# Mutating a nanobody against Funneliformis 17384_t:CDS:1

The target is 17384_t:CDS:1 from Funneliformis: MSIFDLKDDNLIKEFMQGEGRTLRKPYVELSHRIPKFSSKQICHRWNINLTLAVITNGPFTQEEKDFIYQWVNKNTKASDKIKWSHCQTAMEKKFNKFRAINRIQGMLAHSS

The starting nanobody, numbered sequentially like the target: QVQLQESGGGLVQPGGSLRLSCAASGRTISDLDASWFRQAPGKEREFVATATGSGGDTFYADSVQGRFTVSRDNAKNTVYLQMNSLKPEDTAVYYCAIIDRRGSSGLTAYWGQGTQVTVSS

Nothing here is measured in a lab; every structure and outcome is a computed prediction.

## Asp31Asn, Gly106Pro and Ala109Val

Were the binder to take on Asp31Asn, Gly106Pro and Ala109Val, the predicted result would be weaker binding than the incumbent, for now the starting design. Position 31 in CDR1 stays off the target. In CDR3, Val109 meets the target's Ile55 as alanine did, but neighboring Leu107 loses that contact, perhaps through crowding or proline's stiffer backbone.

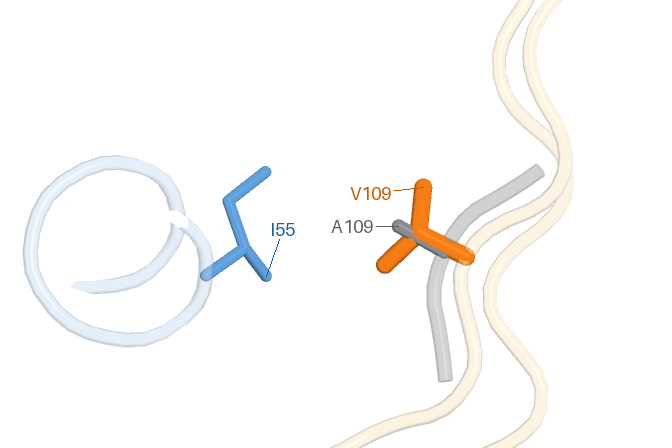
Ala109Val beside the target's Ile55, with the old side chain gray, the new one orange and target residues blue. Only one of the repeated predictions is pictured each time, with dashes for its possible hydrogen bonds; the description keeps to bonds found in a majority of the models.

## Asp33Phe, Gly103Tyr and Gly106Asn

Assuming the binder acquires Asp33Phe, Gly103Tyr and Gly106Asn, the complex is predicted to be far less stable. In the incumbent, Asp33 grazes the target's Asn47, and both CDR3 glycines lie by its Arg21, with Gly103 making a backbone hydrogen bond. Larger residues may not fit, though the mutant has no reliable placement to inspect.

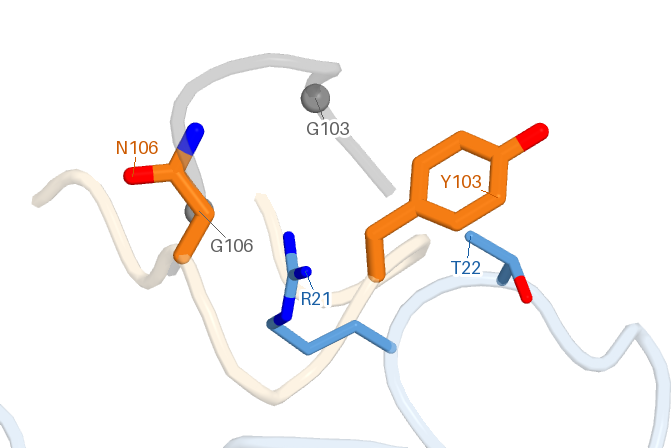
Gly106Asn and Gly103Tyr laid onto the incumbent's pose, with target Arg21 and Thr22.

## Arg101Leu and Gly103Tyr

Predicted binding with Arg101Leu and Gly103Tyr: likely worse than the incumbent's. CDR3's Arg101 rests against the target's Met16, which the shorter leucine only brushes. Tyr103 gives up glycine's hydrogen bond to target Arg21, and the binder moves, taking framework Trp111 off target Ile55.

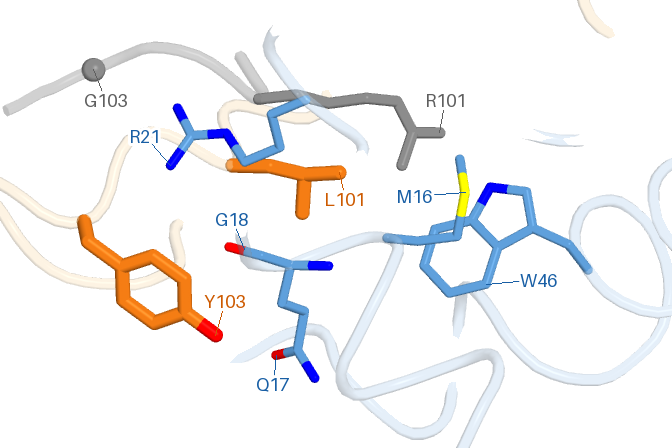
Arg101Leu and Gly103Tyr near target Met16, Arg21 and Trp46, with the old binder laid onto the new pose.

## Phe59Gly and Arg101Lys

With Phe59Gly and Arg101Lys, the expected result is weaker binding. Phe59 in CDR2 covers the target's Cys43, His44, Asn47 and Ile48, and glycine leaves that patch bare. Lys101 keeps the charge but trades target Met16 for a backbone hydrogen bond to Arg21, while the binder slides and loosens its hold on Ile55.

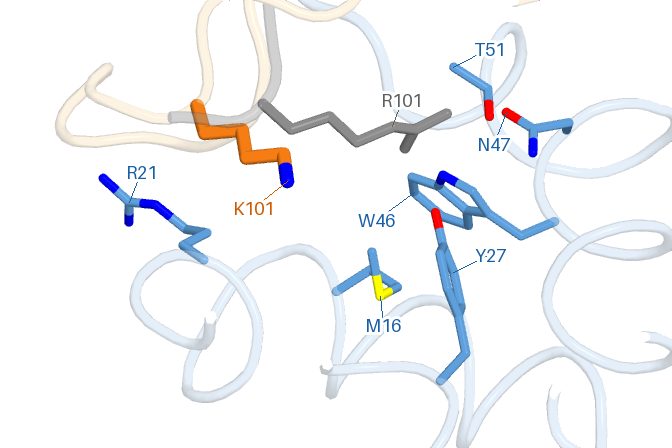
Arg101Lys among target Met16, Arg21, Tyr27 and Trp46.

## Phe59Leu, Arg102Ala and Leu107Glu

Once the binder carries Phe59Leu, Arg102Ala and Leu107Glu, the modelled complex is much less stable, with no dependable docking. Leu107 normally lies against the target's Trp46, Val54 and Ile55, a greasy surface where burying a carboxylate should be costly. Shrinking Phe59, or Arg102 near target Arg21, could also contribute.

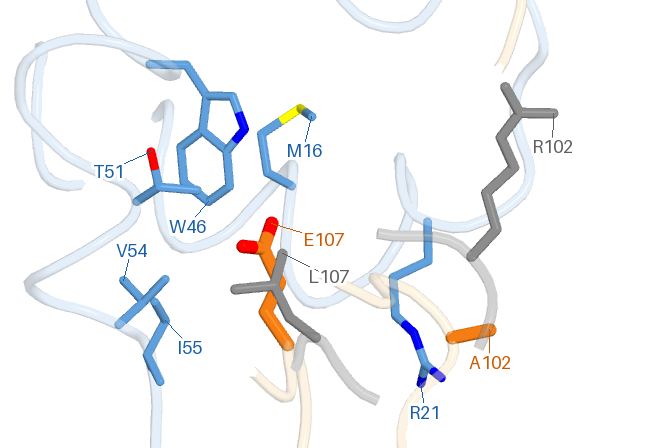
Leu107Glu and Arg102Ala with target Arg21, Trp46, Val54 and Ile55.

## Asp33Ser and Leu107Glu

Expected binding with Asp33Ser and Leu107Glu: far below the incumbent's. Again the binder cannot be placed with confidence. Asp33 has little contact to lose, so charge on the hydrophobic patch, shared with the previous mutant, is the likelier cause.

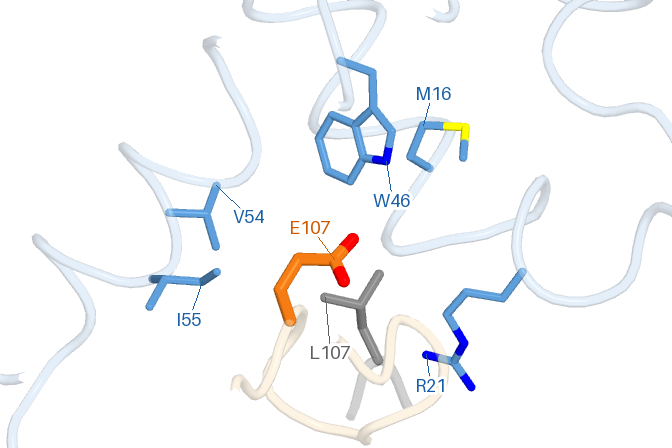
Leu107Glu beside target Trp46, Val54 and Ile55.

## Arg101Ile and Ala109Leu

Should the binder take on Arg101Ile and Ala109Leu, a large loss of binding is predicted, and its position becomes uncertain. Branched isoleucine may lack arginine's reach toward target Met16, and leucine may be too big for alanine's place against target Ile55.

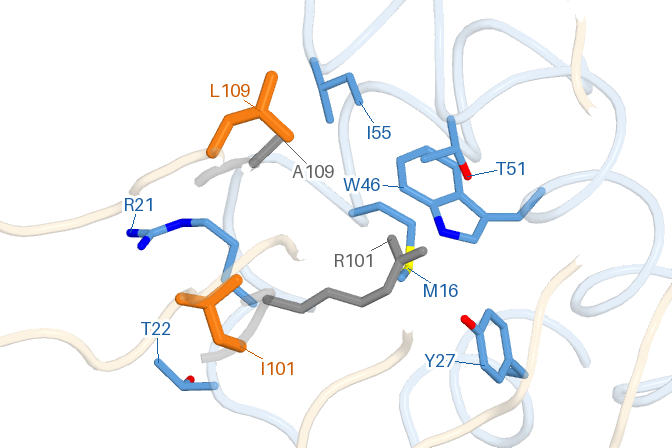
Arg101Ile and Ala109Leu laid onto the incumbent's pose, with target Met16, Arg21 and Ile55.

## Arg101Met and Gly106Gln

Given Arg101Met and Gly106Gln, the complex is expected to be less stable. Methionine is long but uncharged, and only skims the target's Met16, Arg21, Tyr27 and Trp46. Gln106 reaches target Thr56, but the binder shifts, pulling CDR2 off Asn47 and Trp111 off Ile55.

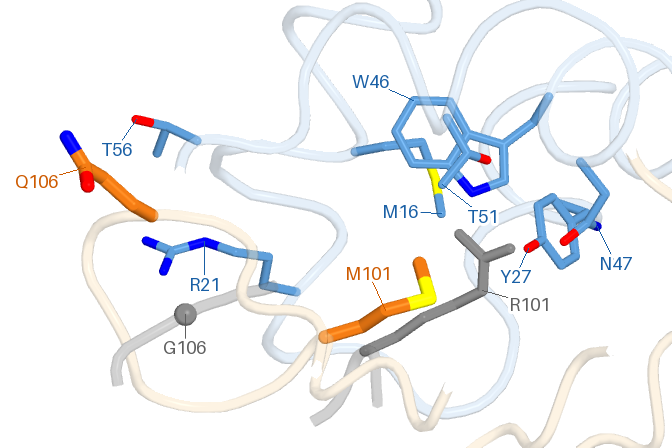
Arg101Met and Gly106Gln with target Met16, Arg21, Trp46 and Thr56.

## Arg101Gln and Gly106Ser

Computed binding with Arg101Gln and Gly106Ser: likely worse than the incumbent's. Glutamine is polar but shorter than arginine and neutral, while serine restricts a flexible backbone near target Arg21. The model settles on no trustworthy arrangement, so contacts cannot separate the two effects.

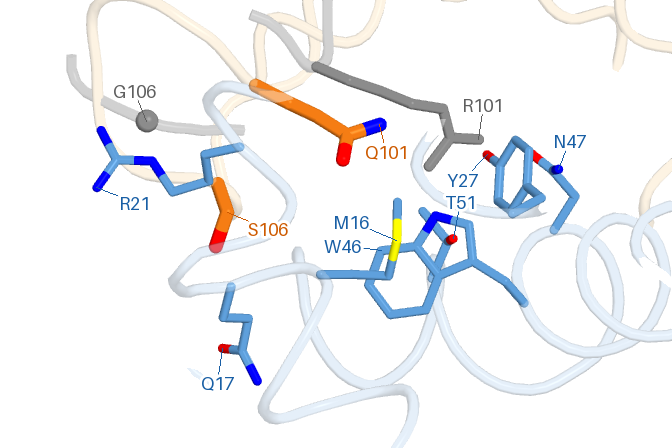
Arg101Gln and Gly106Ser with target Met16, Gln17, Arg21 and Trp46.

## Asp33Ala and Ser105Ile

Were the binder to adopt Asp33Ala and Ser105Ile, predicted binding would be about unchanged. Position 33 loses its faint touch on target Asn47, position 105 in CDR3 gains one on target Arg21, and Arg101 adds a hydrogen bond to the target's Leu23 backbone. The acid at 33 seems dispensable, and the incumbent stays.

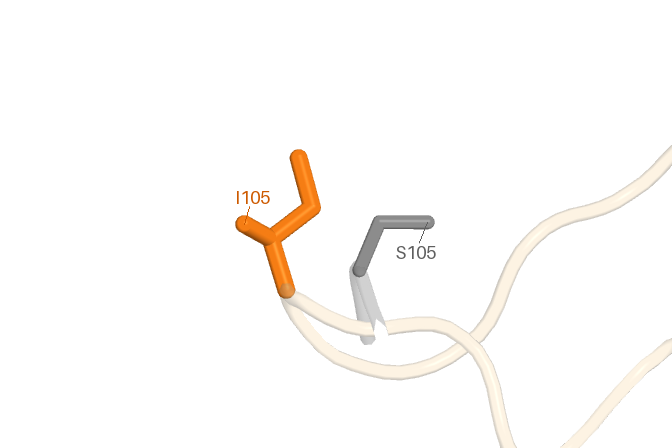
Ser105Ile, with the old binder laid onto the new pose and no target residue close enough to draw.

## Phe59Leu and Ser105Pro

Assuming the binder gains Phe59Leu and Ser105Pro, the predicted complex is more stable. Leucine still covers the target's Cys43, His44 and Asn47, though not Ile48. Pro105, like serine, makes no lasting contact but may steady CDR3, where Arg101 hydrogen-bonds to the target's Leu23 backbone. That bond also appeared in the previous mutant, so it hardly explains the gain alone. This becomes the incumbent.

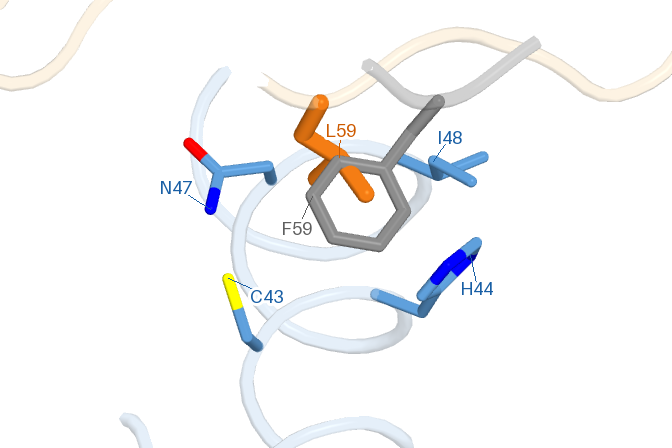
Phe59Leu with target Cys43, His44, Asn47 and Ile48.

## Arg101Trp and Ala109Tyr

Predicted binding with Arg101Trp and Ala109Tyr: far worse than the new incumbent's. Arg101 now lies along target Met16 and hydrogen-bonds to Arg21 and Leu23, a network tryptophan is unlikely to reproduce. Tyrosine probably crowds target Ile55, though no credible binding mode emerges to confirm it.

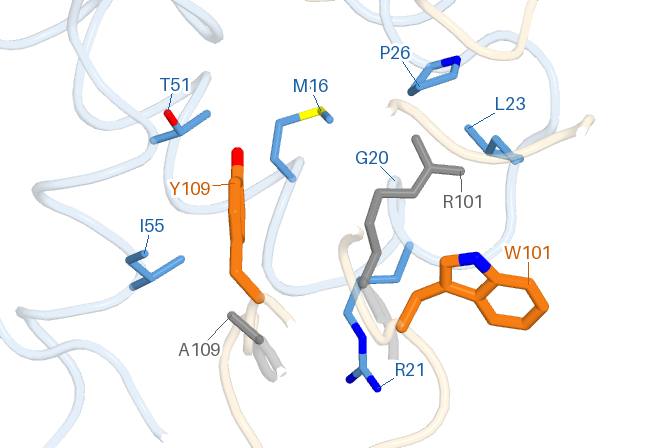
Arg101Trp and Ala109Tyr with target Met16, Arg21, Leu23 and Ile55.

## Asp33Asn, Thr52Ile and Arg102Gln

If the binder takes on Asp33Asn, Thr52Ile and Arg102Gln, the predicted result is improved binding. Asn33 hydrogen-bonds to the target's Asn47, a natural pairing of amides, and Ile52 brings CDR2 lightly against target Cys43 and Asn47. Gln102 loses a backbone hydrogen bond to target Arg21 but may ease repulsion between the two arginines. All three carry forward, with the credit undivided.

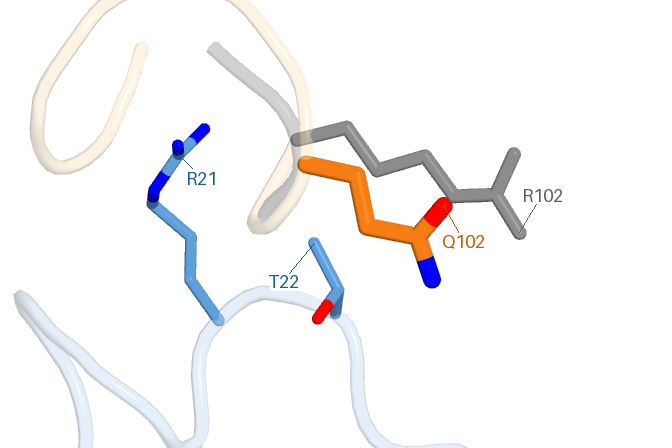
Arg102Gln near target Arg21 and Thr22, with the old binder laid onto the new pose.

## Ile99Thr, Gly103Pro and Gly106Ala

With Ile99Thr, Gly103Pro and Gly106Ala, the complex is computed to be much less stable and has no convincing geometry. Threonine offers less hydrophobic surface where CDR3's Ile99 meets target Ile55. Proline lacks a backbone NH and restricts the turn, which could break the bond from position 103 to target Arg21, and alanine removes another flexible glycine.

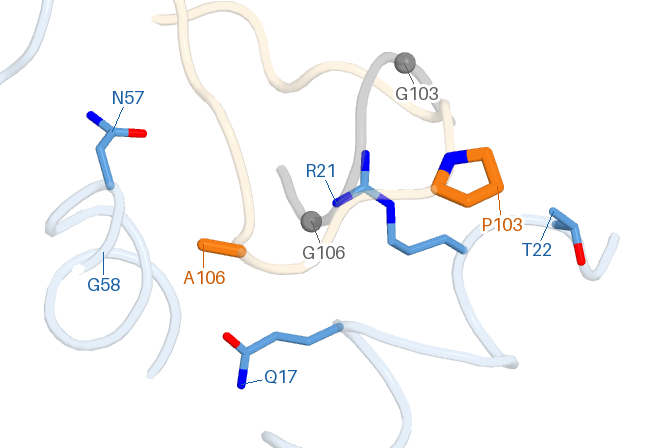
Gly106Ala and Gly103Pro with target Gln17, Arg21 and Thr22.

## Ile52Leu and Ser54Gly

Expected binding with Ile52Leu and Ser54Gly: likely better than the incumbent's. The binder's Leu52 grazes target Cys43 and Asn47 just as isoleucine did, and position 54 stays clear of the target. Contacts do not explain the gain, though CDR2 may turn more easily. Both mutations join the incumbent.

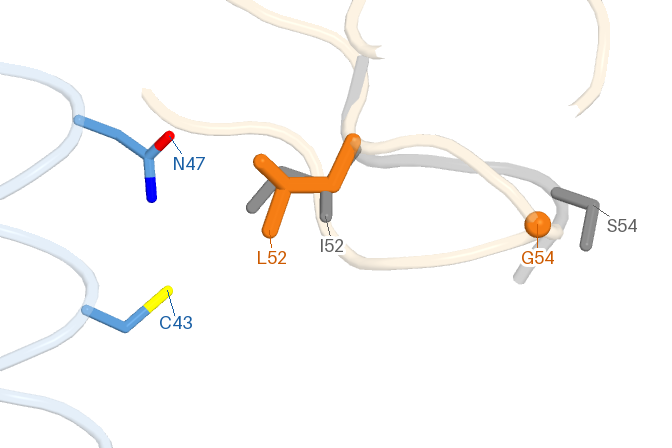
Ile52Leu and Ser54Gly with target Cys43 and Asn47.

## Asp31Asn, Leu59Phe and Ala109Val

Were the binder to acquire Asp31Asn, Leu59Phe and Ala109Val, predicted binding would fall sharply. Asn31 makes no lasting contact, and the restored phenylalanine adds target Cys43 to leucine's partners. Val109 keeps target Ile55, but Ile99 and Leu107 both lose it, and Gln102 drops a regained bond to target Arg21. The echo of the first mutant suggests that valine displaces its neighbors.

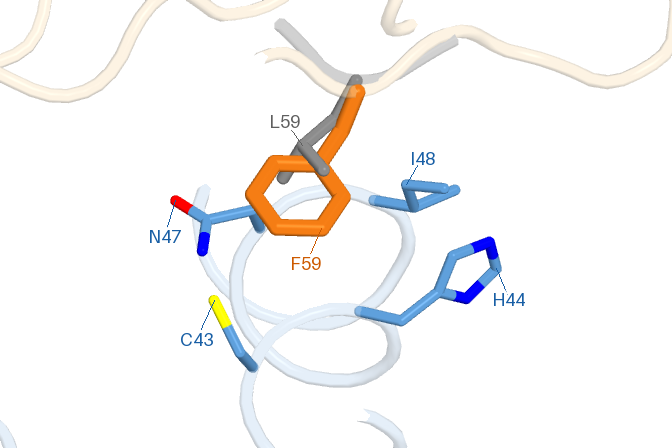
Leu59Phe with target Cys43, His44, Asn47 and Ile48.

## Gly106Glu and Leu107Val

Assuming Gly106Glu and Leu107Val go in, the modelled complex is less stable. Glu106 forms a salt bridge with the target's Arg103, but Val107 leaves leucine's patch of Trp46, Thr51, Val54 and Ile55 for Arg21 and Thr56. Framework Glu44 also loses its hydrogen bonds to the target's Ile101 and Asn102 backbone. The new contacts apparently cannot repay these losses.

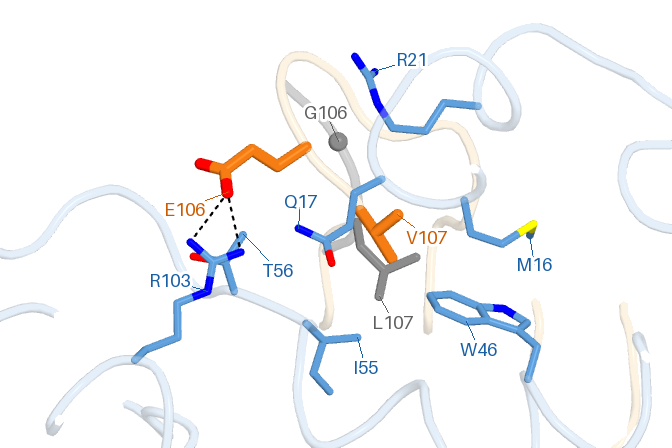
Leu107Val and Gly106Glu with target Arg21, Trp46, Ile55, Thr56 and Arg103.

## Leu52Thr and Gly106Asp

Computed binding with Leu52Thr and Gly106Asp: far worse than the incumbent's. Neither new residue holds onto the target, whereas their predecessors touched it lightly. Ile99 comes off target Ile55 and Glu44 again loses both hydrogen bonds, suggesting a disturbance well beyond the mutated sites.

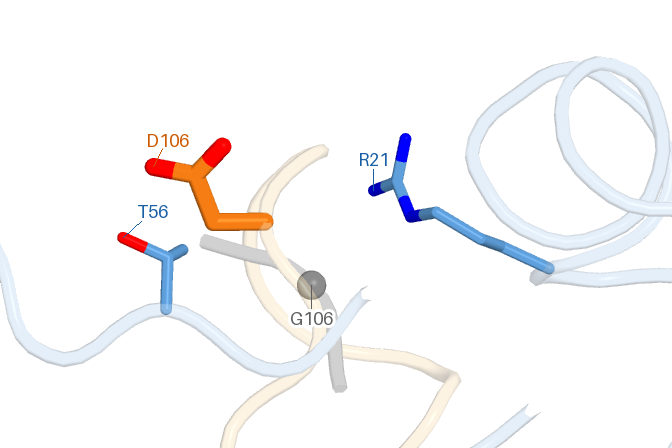
Gly106Asp with target Arg21 and Thr56.

## The resulting nanobody

The best design carries Asp33Asn, Thr52Leu, Ser54Gly, Phe59Leu, Arg102Gln and Ser105Pro. It has a confidently modelled interface and is predicted to bind far better than the start.

Its sequence: QVQLQESGGGLVQPGGSLRLSCAASGRTISDLNASWFRQAPGKEREFVATALGGGGDTLYADSVQGRFTVSRDNAKNTVYLQMNSLKPEDTAVYYCAIIDRQGSPGLTAYWGQGTQVTVSS

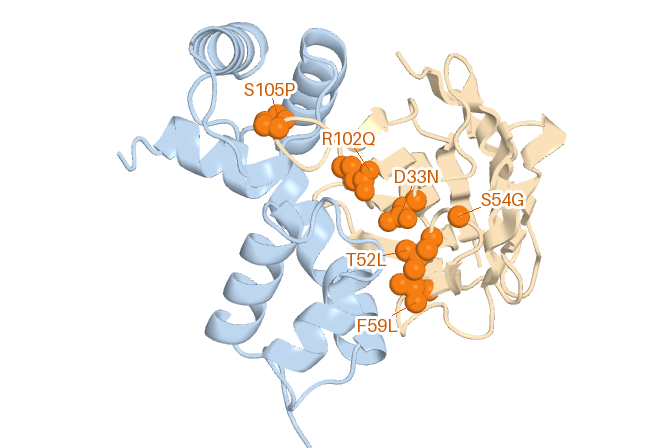
The final complex, target pale blue and binder pale orange, with side chains that differ from the start as orange spheres.

## What this target wants

The predictions favor hydrophobic cover for the target's helical surface from Trp46 to Ile55, supplied by the binder's Ile99, Leu107 and a small Ala109. The unmutated framework extends it, with Phe37, Arg45 and Trp111 against target Leu52 and Phe47 against Ile48. Polar framework contacts pair Gln39 with target Gln88, Arg45 with Glu92, and Glu44 with the Ile101 and Asn102 backbone.

At the target's loop from Gly20 to Leu23, they favor the binder's Arg101 for backbone hydrogen bonds and contact with nearby Met16 and Pro26, along with flexible glycines at 103 and 106. Around target Asn47, they favor an amide at binder position 33 and leucines at 52 and 59, with Gly54, Gln102 and Pro105 as companions.

Avoid charge at 107, extra bulk at 109, stripping the side chain from 59, and replacing Arg101 or either of those CDR3 glycines. Every mutant changed several positions at once, so these preferences are inferences, strongest where the pattern repeats.